# Mutating a minibinder against a bacterial DUF4019 domain-containing protein

Target sequence: MTVPSLRVSLMTSSLAACLAAALAAQAPVDTAAALRTADTVAHAWLALVDKGEIAKSWDEAALSFQLAVTKTKWTQLVVSARGPFEPFGARHQILARYTTDPPNAPPGQYVLLQYKTDVSGGRQVVETVVPTLDGKRGWRISGYFVRLEQ

Starting binder sequence: MAVGYALSVTPDDGSGSILMVPPLKNEPDNPSEAIVQAADWILFMRTPDGRGSSRRARRARRALRRLRRRARREGMTPEEVLREVARIL

Backbone model:
């Protein structure tokens, strides 16, 4: 007469199945959609900067970006850093990565983009752009830096 | 509250510039630390999700940790740090 052990096994299996079902019911992040939207936002933002609409590029940046620098100071930095390379020309994406747990940053939704970009004098630079999901405002730029390729 | 860090570094040789570092848990104390933290972001981008972490990636992470310590100890300029980061990445 071995009656109780079978019921314990069934209950254990049922509990594991319930937990798995609950986890599976969470809405998944659509990474492909995030990557597409972030790339679109990055190109639109870069177009502002390339056209010299620097004040507007600040207005449309993420809150963390806006808290880090004044609009006036951002304009000065852009002129200083990008001026030697202008004009910025054809841009080719070389990397795109989605993450929710980036190094040294709070959890959130981030897309890391790198472009190889033609600049003055037949040179190329690598541009890194970091869109983030900025609450109700949607995807906004939180990081941007550039380095000479060659 | 996490806040970005804005700077520009334009060495004479045109080796690179940094404009805005993304939000950081540990706000950098100075421009050189901000550059090292930006390098952490780039290395993260180029390293797969940790599966099969390569010997090259592990060496680069160790080199960045050493550079961070050296930059603090020796008071390295942002230009010096940016050049070392470029060599590591």

All structures and binding changes described here are a computer model's predictions, not experimental observations.

## Ser8Leu + Met20Val + Trp41Met

Q: In the binder, strand residue Ser8 touches target Leu77, Met20 pairs its backbone with target Tyr144 and contacts Phe65, and helical Trp41 lies against target Pro102, Tyr110, Leu112 and Val130. With Ser8Leu + Met20Val + Trp41Met, would predicted binding stay the same?

A: No, it would decrease, so the starting sequence remains the working design. The model finds no reliable pose. Shrinking two large hydrophobic side chains may remove important packing, but the three effects cannot be separated.

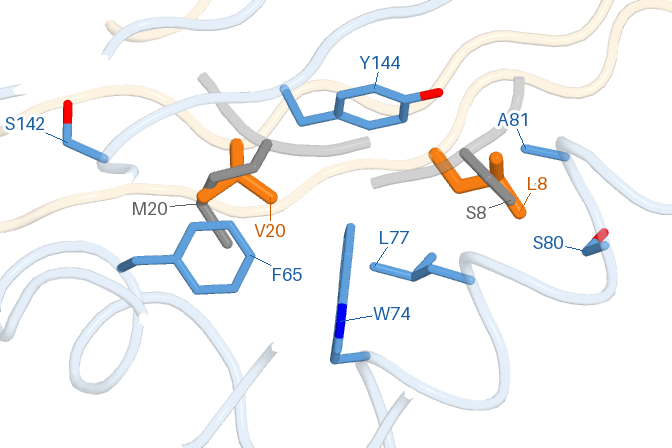
Met20Val and Ser8Leu near target Phe65, Leu77 and Tyr144, with old side chains gray, new ones orange and target residues blue. These views use one predicted model apiece and draw its polar contacts as dashes; only those that persist from model to model count as bonds in the text.

## Ser17Ala

Q: Binder Ser17, on the second strand, touches target Ala81 and forms a backbone hydrogen bond with Val146. Does Ser17Ala weaken or strengthen the predicted grip?

A: Neither, it is essentially unchanged, and serine stays. Alanine only grazes those residues, which suggests the hydroxyl matters little in this pose.

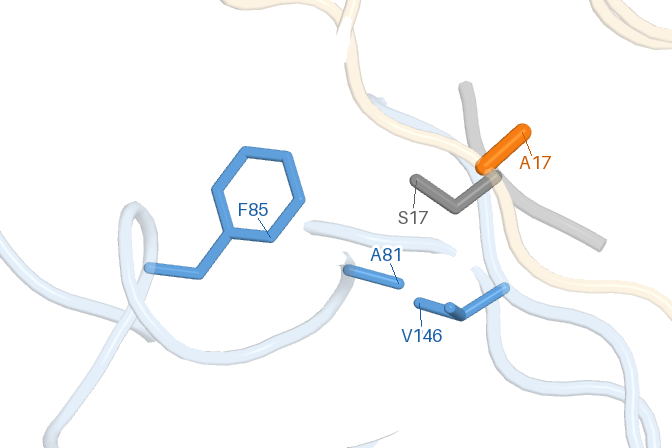
Ser17Ala near target Ala81, Phe85 and Val146.

## Ala2Pro + Leu19His + Asp49Asn

Q: In the binder's loops, Ala2 grazes target Ser64 and Pro106, and Asp49 has no stable contact. Its strand residue Leu19 nestles against target Trp74, Ala81, Arg82 and Tyr144. Is Ala2Pro + Leu19His + Asp49Asn bad news for binding?

A: Yes, predicted binding suffers, and the mutations are dropped. No dependable pose emerges. Polar histidine may suit leucine's largely hydrophobic surroundings poorly, though it is not tested alone.

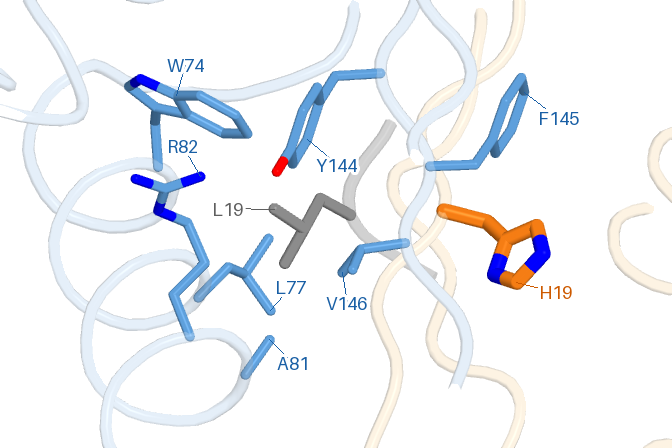
Leu19His near target Trp74, Ala81 and Tyr144.

## Val3Arg

Q: Binder Val3, on the first strand, rests against target Leu67 and Ala68. Would Val3Arg be a gain or a loss?

A: A predicted gain, and it joins the working design. Arginine only brushes target Ser64, while binder Leu19 trades contact with target Arg82 for Val78. A charged side chain may suit this edge position, but the contacts offer no clear explanation.

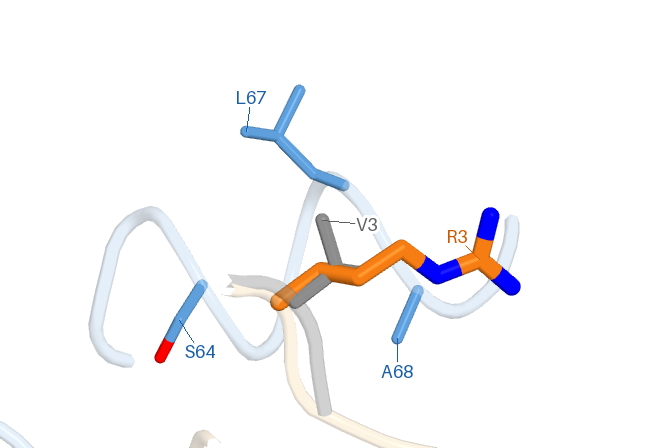
Val3Arg near target Ser64, Leu67 and Ala68.

## Asp12Arg

Q: Binder Asp12 sits in a loop with no lasting target contact. If Asp12Arg were the only difference from the working design, would computed binding hold steady?

A: No, it would fall, so aspartate stays. Arginine makes no lasting contact either, while binder Ile42 and Leu82 lose target Thr128 and Phe145, respectively. The charge reversal may act indirectly, through the binder's own shape.

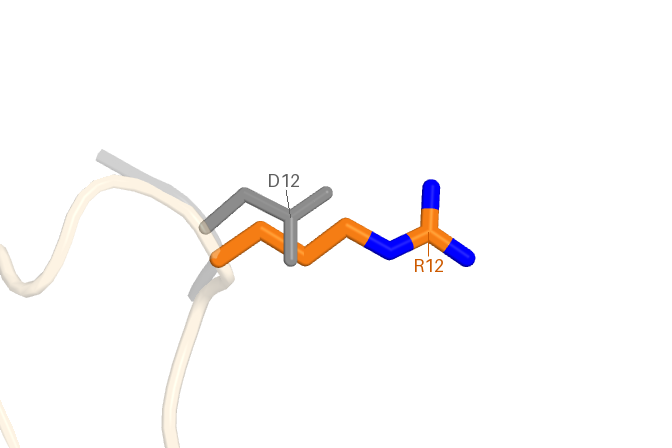
Asp12Arg, with no target residue close enough to draw.

## Ser17Pro

Q: Binder Ser17 still touches target Ala81 and pairs its backbone with Val146. Does Ser17Pro loosen or tighten the modelled grip?

A: It loosens it, and serine is kept. Proline barely reaches target Val146 and Arg147, and binder Ser15 loses its backbone bond to target Leu148. Since alanine is tolerated, the likely problem is proline's constrained backbone and missing amide hydrogen, both awkward for strand pairing.

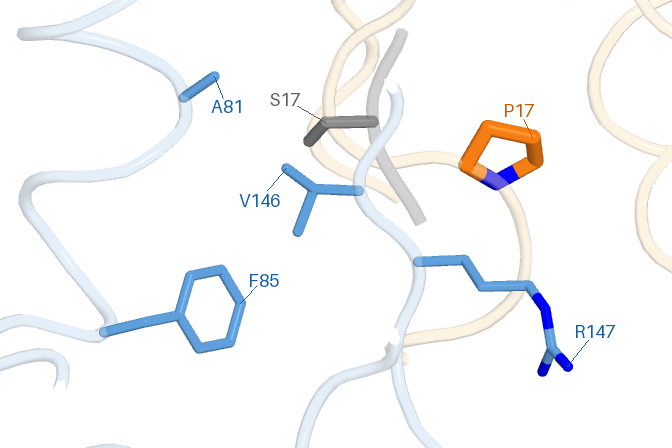
Ser17Pro near target Ala81, Val146 and Arg147.

## Ala6Val + Ser15Gly + Met20Leu

Q: Binder Ala6, on the first strand, touches target Val69, loop residue Ser15 bonds to the backbone of target Leu148, and Met20 contacts target Phe65, Ala68 and Val69. Does Ala6Val + Ser15Gly + Met20Leu spell trouble?

A: Yes, predicted binding suffers badly, and the set is discarded. The model cannot place the binder with confidence. Branched side chains may crowd the target's helical surface, or glycine may loosen the loop, but no single cause is established.

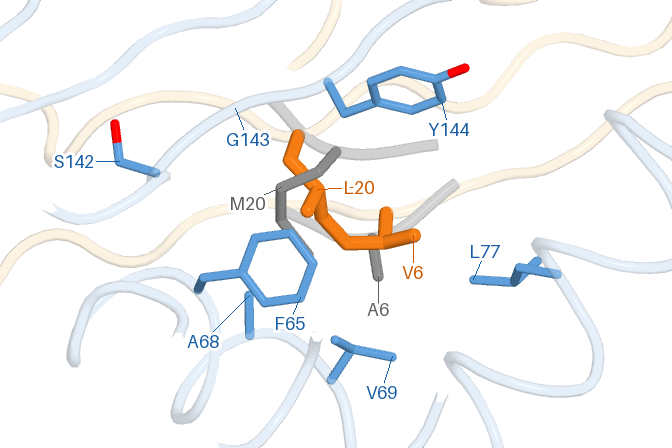
Met20Leu and Ala6Val near target Phe65, Ala68, Val69 and Tyr144.

## Ile18Ala

Q: Binder Ile18, on the second strand, leans on target Phe145. Would Ile18Ala count as a gain or a loss?

A: A gain in predicted binding, and it is carried forward. Alanine only skims target Ala81, Val146 and Arg147, but the whole pose shifts. Binder Ala2 now meets target Val69 and Thr70, and binder Arg3 pairs with target Leu67, while some earlier backbone bonds disappear. Removing bulk may let the strand settle into a better alignment.

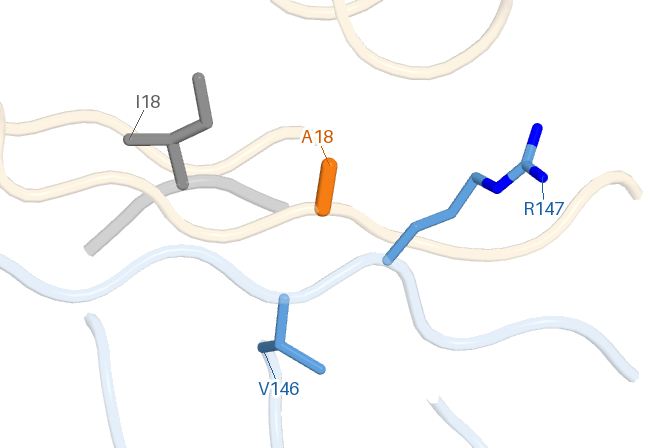
Ile18Ala near target Val146 and Arg147, with the old binder laid onto the new pose.

## Pro22Phe + Phe44Arg

Q: Binder Pro22, on the second strand, hardly touches target Ala68 and Ser142, while helical Phe44 contacts target Pro103. With Pro22Phe + Phe44Arg, would predicted binding remain the same?

A: No, it would increase, and both enter the working design. Phe22 packs against target Val130, Arg44 keeps the Pro103 contact, and binder Lys25 gains a backbone bond to target Asn104. The aromatic ring plausibly covers a hydrophobic patch that proline misses, although either mutation could be responsible.

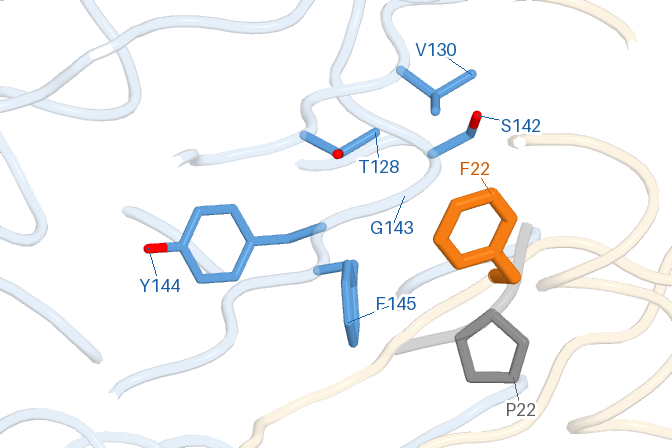
Pro22Phe near target Thr128, Val130 and Phe145.

## Ala2Tyr + Ser8Met

Q: Binder Ala2 now touches target Ser64, and binder Ser8 grazes target Leu77 and Ala81. Does Ala2Tyr + Ser8Met weaken or strengthen the computed hold?

A: It weakens it, so neither is kept. Tyr2 adds target Pro106 and Met8 reaches Ser80 and Ala81, but binder Pro23 loses target Ala105. The extra bulk may disturb the fit elsewhere.

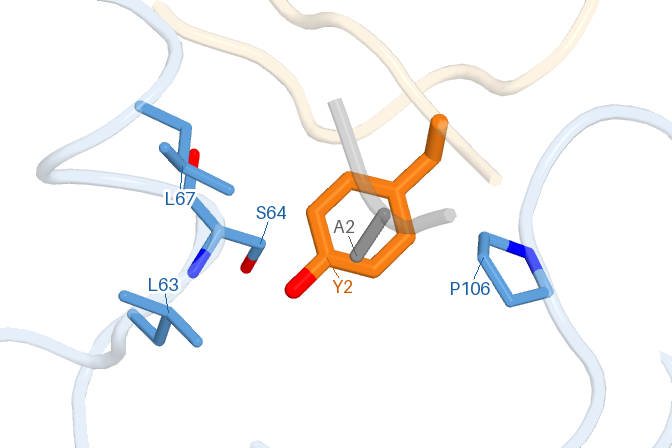
Ala2Tyr near target Ser64, Leu67 and Pro106.

## Ala2Tyr + Leu19Met + Met45Lys

Q: Binder Ala2 touches target Ser64, and Leu19 sits among target Trp74, Leu77, Val78, Ala81 and Tyr144. The binder's helical Met45 contacts target Arg97, Thr99 and Leu112. Is Ala2Tyr + Leu19Met + Met45Lys bad news?

A: Yes, predicted binding drops sharply, and the working design stands. Tyr2 and Met19 touch more of the target, but Lys45 loses both packing and a backbone hydrogen bond with Arg97. Repulsion between the positive charges is plausible, though unproven in this combination.

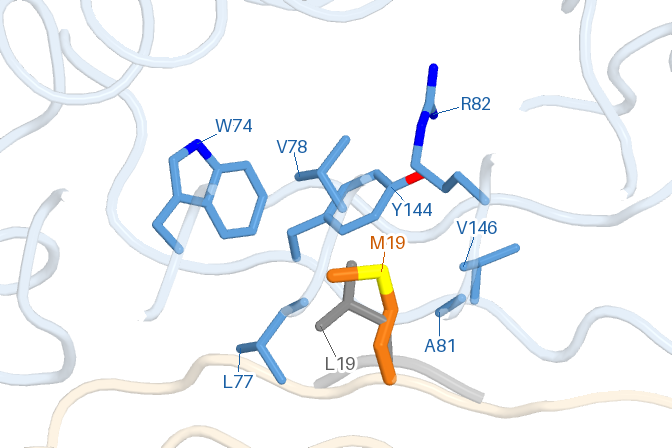
Leu19Met near target Trp74, Leu77, Val78 and Tyr144.

## Trp41Phe + Ala86Leu + Leu89Ala

Q: Binder Trp41 spans target Pro102, Pro103, Ala105, Tyr110 and Val130. Near the binder's C terminus, Ala86 contacts target Arg147 and Leu89 touches Phe145. Would Trp41Phe + Ala86Leu + Leu89Ala be a gain or a loss?

A: A predicted loss, and all are dropped. Phe41 no longer reaches Ala105 or Tyr110, Leu86 touches Arg147 without the former backbone hydrogen bond, and Ala89 makes no stable contact. Reduced hydrophobic coverage is a likely contributor.

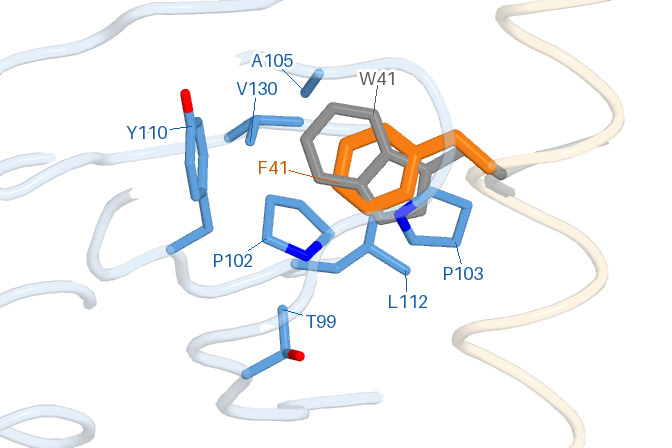
Trp41Phe near target Pro102, Pro103, Tyr110 and Val130.

## Ser8Ala + Leu24Phe + Gln37Leu

Q: Binder Ser8 grazes target Leu77, strand residue Leu24 skims the target's Asn104 to Pro106 loop, and helical Gln37 hydrogen-bonds to target Asn104. With Ser8Ala + Leu24Phe + Gln37Leu, would modelled binding stay level?

A: No, it would rise, and all three are adopted. Ala8 settles against Leu77, Phe24 still only skims the loop, and Leu37 touches Asn104 and bonds to it through its backbone. Binder Phe22 also gains target Thr128. Snugger nonpolar packing may help, but the credit cannot be divided.

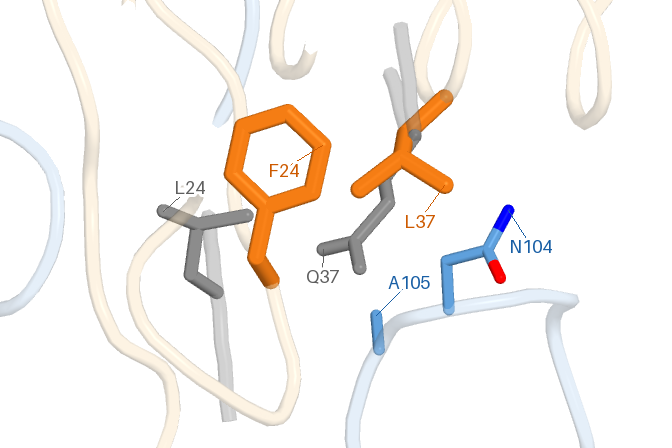
Leu24Phe and Gln37Leu near target Asn104 and Ala105.

## Tyr5Leu + Leu19Phe + Phe22Ile

Q: On the binder's strands, Tyr5 grazes target Ala68, Leu19 occupies the pocket by target Trp74, and Phe22 covers target Thr128, Val130 and Phe145. Does Tyr5Leu + Leu19Phe + Phe22Ile weaken or strengthen the predicted grip?

A: It weakens it greatly, and the set is rejected. Leu5 still grazes Ala68 and Phe19 adds target Arg82 and Val146, but Ile22 loses the patch that phenylalanine covers. That uncovered surface may account for part of the drop.

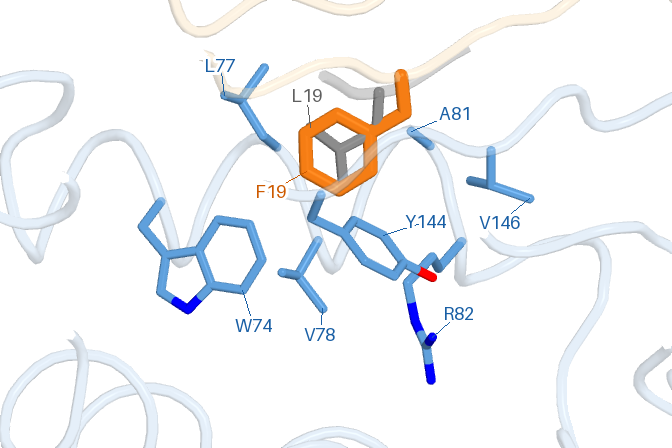
Leu19Phe near target Trp74, Leu77, Arg82 and Tyr144.

## Gly4Pro

Q: Binder Gly4, on the first strand, lightly brushes target Ser64 and Ala68. Is Gly4Pro bad news for binding?

A: Yes, computed binding declines, so glycine stays. Proline packs against target Ser64, Leu67 and Ala68, yet binder Phe22 loses target Thr128 and Val130. The rigid ring may nudge the binder away from more valuable contacts.

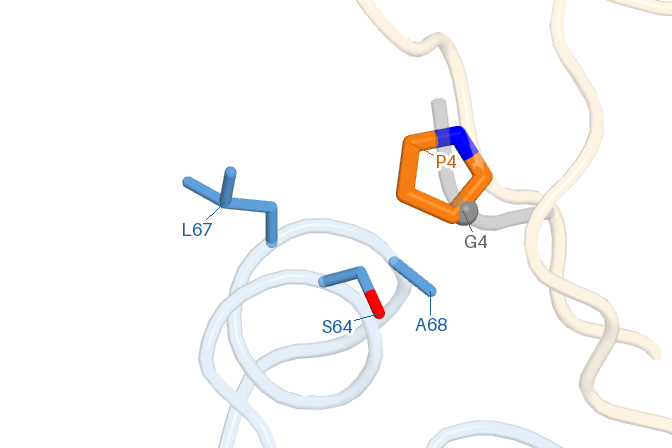
Gly4Pro near target Ser64, Leu67 and Ala68.

## Ala6Ile + Ala18Val + Arg44Lys

Q: Binder Ala6 touches target Ala68 and Val69, binder Ala18 touches target Arg147, and binder Arg44 touches target Pro103. Would Ala6Ile + Ala18Val + Arg44Lys bring a gain or a loss?

A: A predicted loss, so none is retained. Ile6 reaches target Trp74 and Leu77, Val18 adds Phe145, and Lys44 keeps Pro103. However, binder Ser15 and Ser17 lose hydrogen bonds to target Gln150 and Ala81, respectively. Added bulk may push the strands out of place, consistent with the benefit of Ile18Ala.

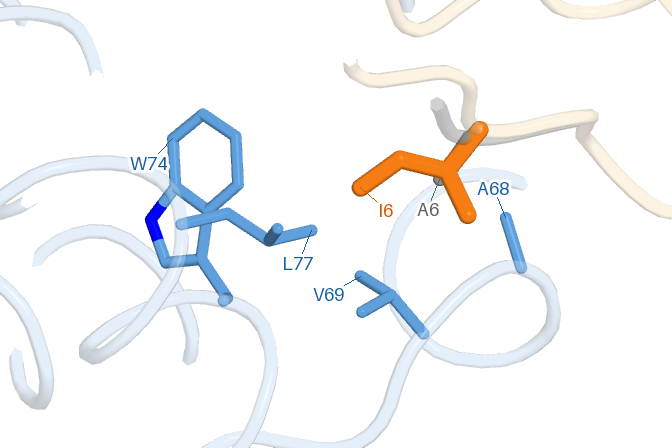
Ala6Ile near target Ala68, Val69, Trp74 and Leu77.

## Phe24Asp

Q: Binder Phe24 only skims target Asn104, Ala105 and Pro106. If Phe24Asp were the sole change, would predicted binding remain the same?

A: No, it would decrease steeply, and phenylalanine stays. Aspartate barely meets Asn104, and binder Phe22 loses target Thr128 and Val130. Since leucine is also workable here, a hydrophobic side chain may support the binder's own structure in a way a charged one cannot.

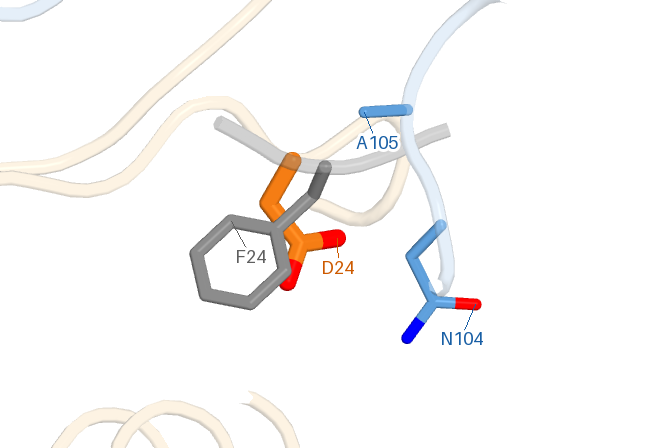
Phe24Asp near target Asn104 and Ala105.

## Ala2Tyr

Q: Binder Ala2 now rests against target Pro106. Does Ala2Tyr alone loosen or tighten the modelled grip?

A: It loosens it, so alanine remains. Tyrosine keeps Pro106, but binder Ala6, Phe22 and Lys25 lose target Ala68, Thr128 and Pro106, respectively. The large ring seems to unsettle the fit, and may also have contributed to the earlier losses that include it.

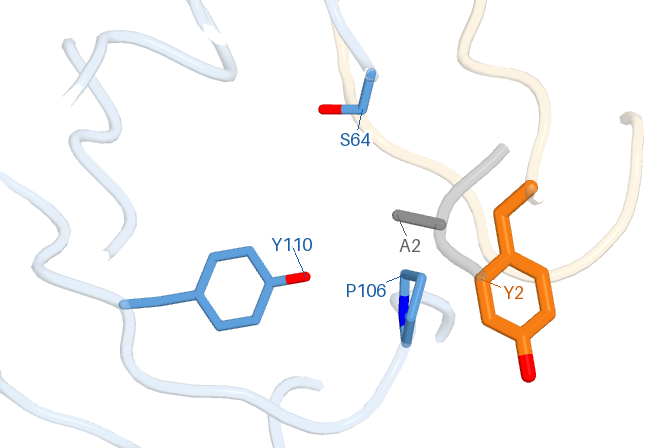
Ala2Tyr near target Ser64, Pro106 and Tyr110.

## Leu19Phe

Q: Binder Leu19 fits among target Trp74, Leu77, Val78, Ala81 and Tyr144. Is Leu19Phe on its own bad news?

A: Yes, predicted binding suffers, and leucine is kept. Phenylalanine gains target Arg82, Val146 and Leu148 but loses Leu77, and binder Ser17 parts from target Ala81. The pocket probably suits leucine's shape better. The drop is smaller than with Tyr5Leu + Leu19Phe + Phe22Ile, suggesting that at least one of those partners also does harm.

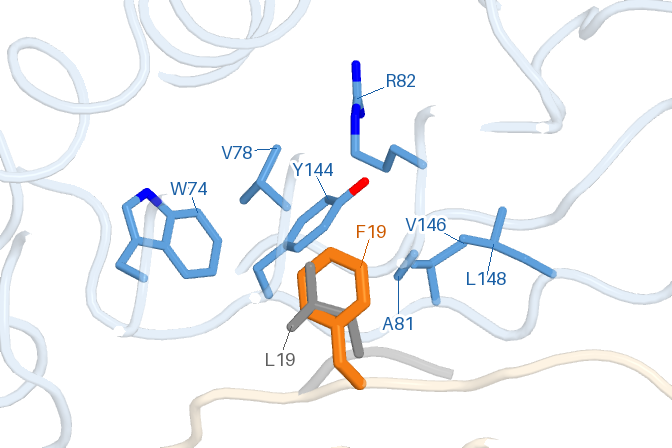
Leu19Phe near target Trp74, Val78, Tyr144 and Leu148.

## The resulting binder and what the target wants

The best design carries Val3Arg + Ser8Ala + Ile18Ala + Pro22Phe + Leu24Phe + Gln37Leu + Phe44Arg. It is predicted to bind far better than the start, with a confidently modelled interface.

Final sequence: MARGYALAVTPDDGSGSALMVFPFKNEPDNPSEAIVLAADWILRMRTPDGRGSSRRARRARRALRRLRRRARREGMTPEEVLREVARIL

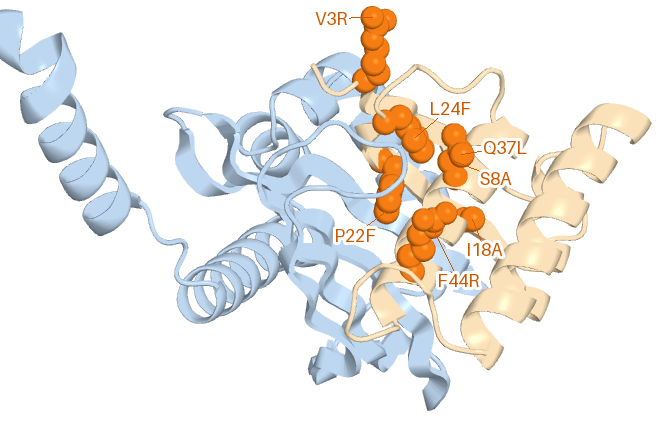
The final complex, with the target pale blue, the binder pale orange and side chains that differ from the start as orange spheres.

The predictions favor a binder strand running along the target's exposed strand edge, with binder Ser17, Leu19 and Val21 pairing with target Leu148, Val146 and Tyr144. On that strand they favor small alanine at 18, leucine at 19 in the pocket by target Trp74, and a hydrophobic residue at 24. Phenylalanine at 22 covers target Thr128, Val130 and Phe145, though its support comes from combined mutations.

The binder's first helix supplies the other main surface, with Trp41 spanning the target's Pro102 loop, Tyr110 and Val130, and Met45 lying against target Arg97, Thr99 and Leu112. The predictions lean toward keeping both large and uncharged, although neither is mutated alone. They also favor arginine over valine at binder position 3 and, less certainly, small residues at 6 and 8.

In the binder, they argue against proline at 4 or 17, tyrosine at 2, arginine at 12, phenylalanine at 19 and aspartate at 24. Larger side chains often touch more of this target while predicted binding falls, so preserving the strand pairing and the surrounding fit appears to matter more than adding contacts.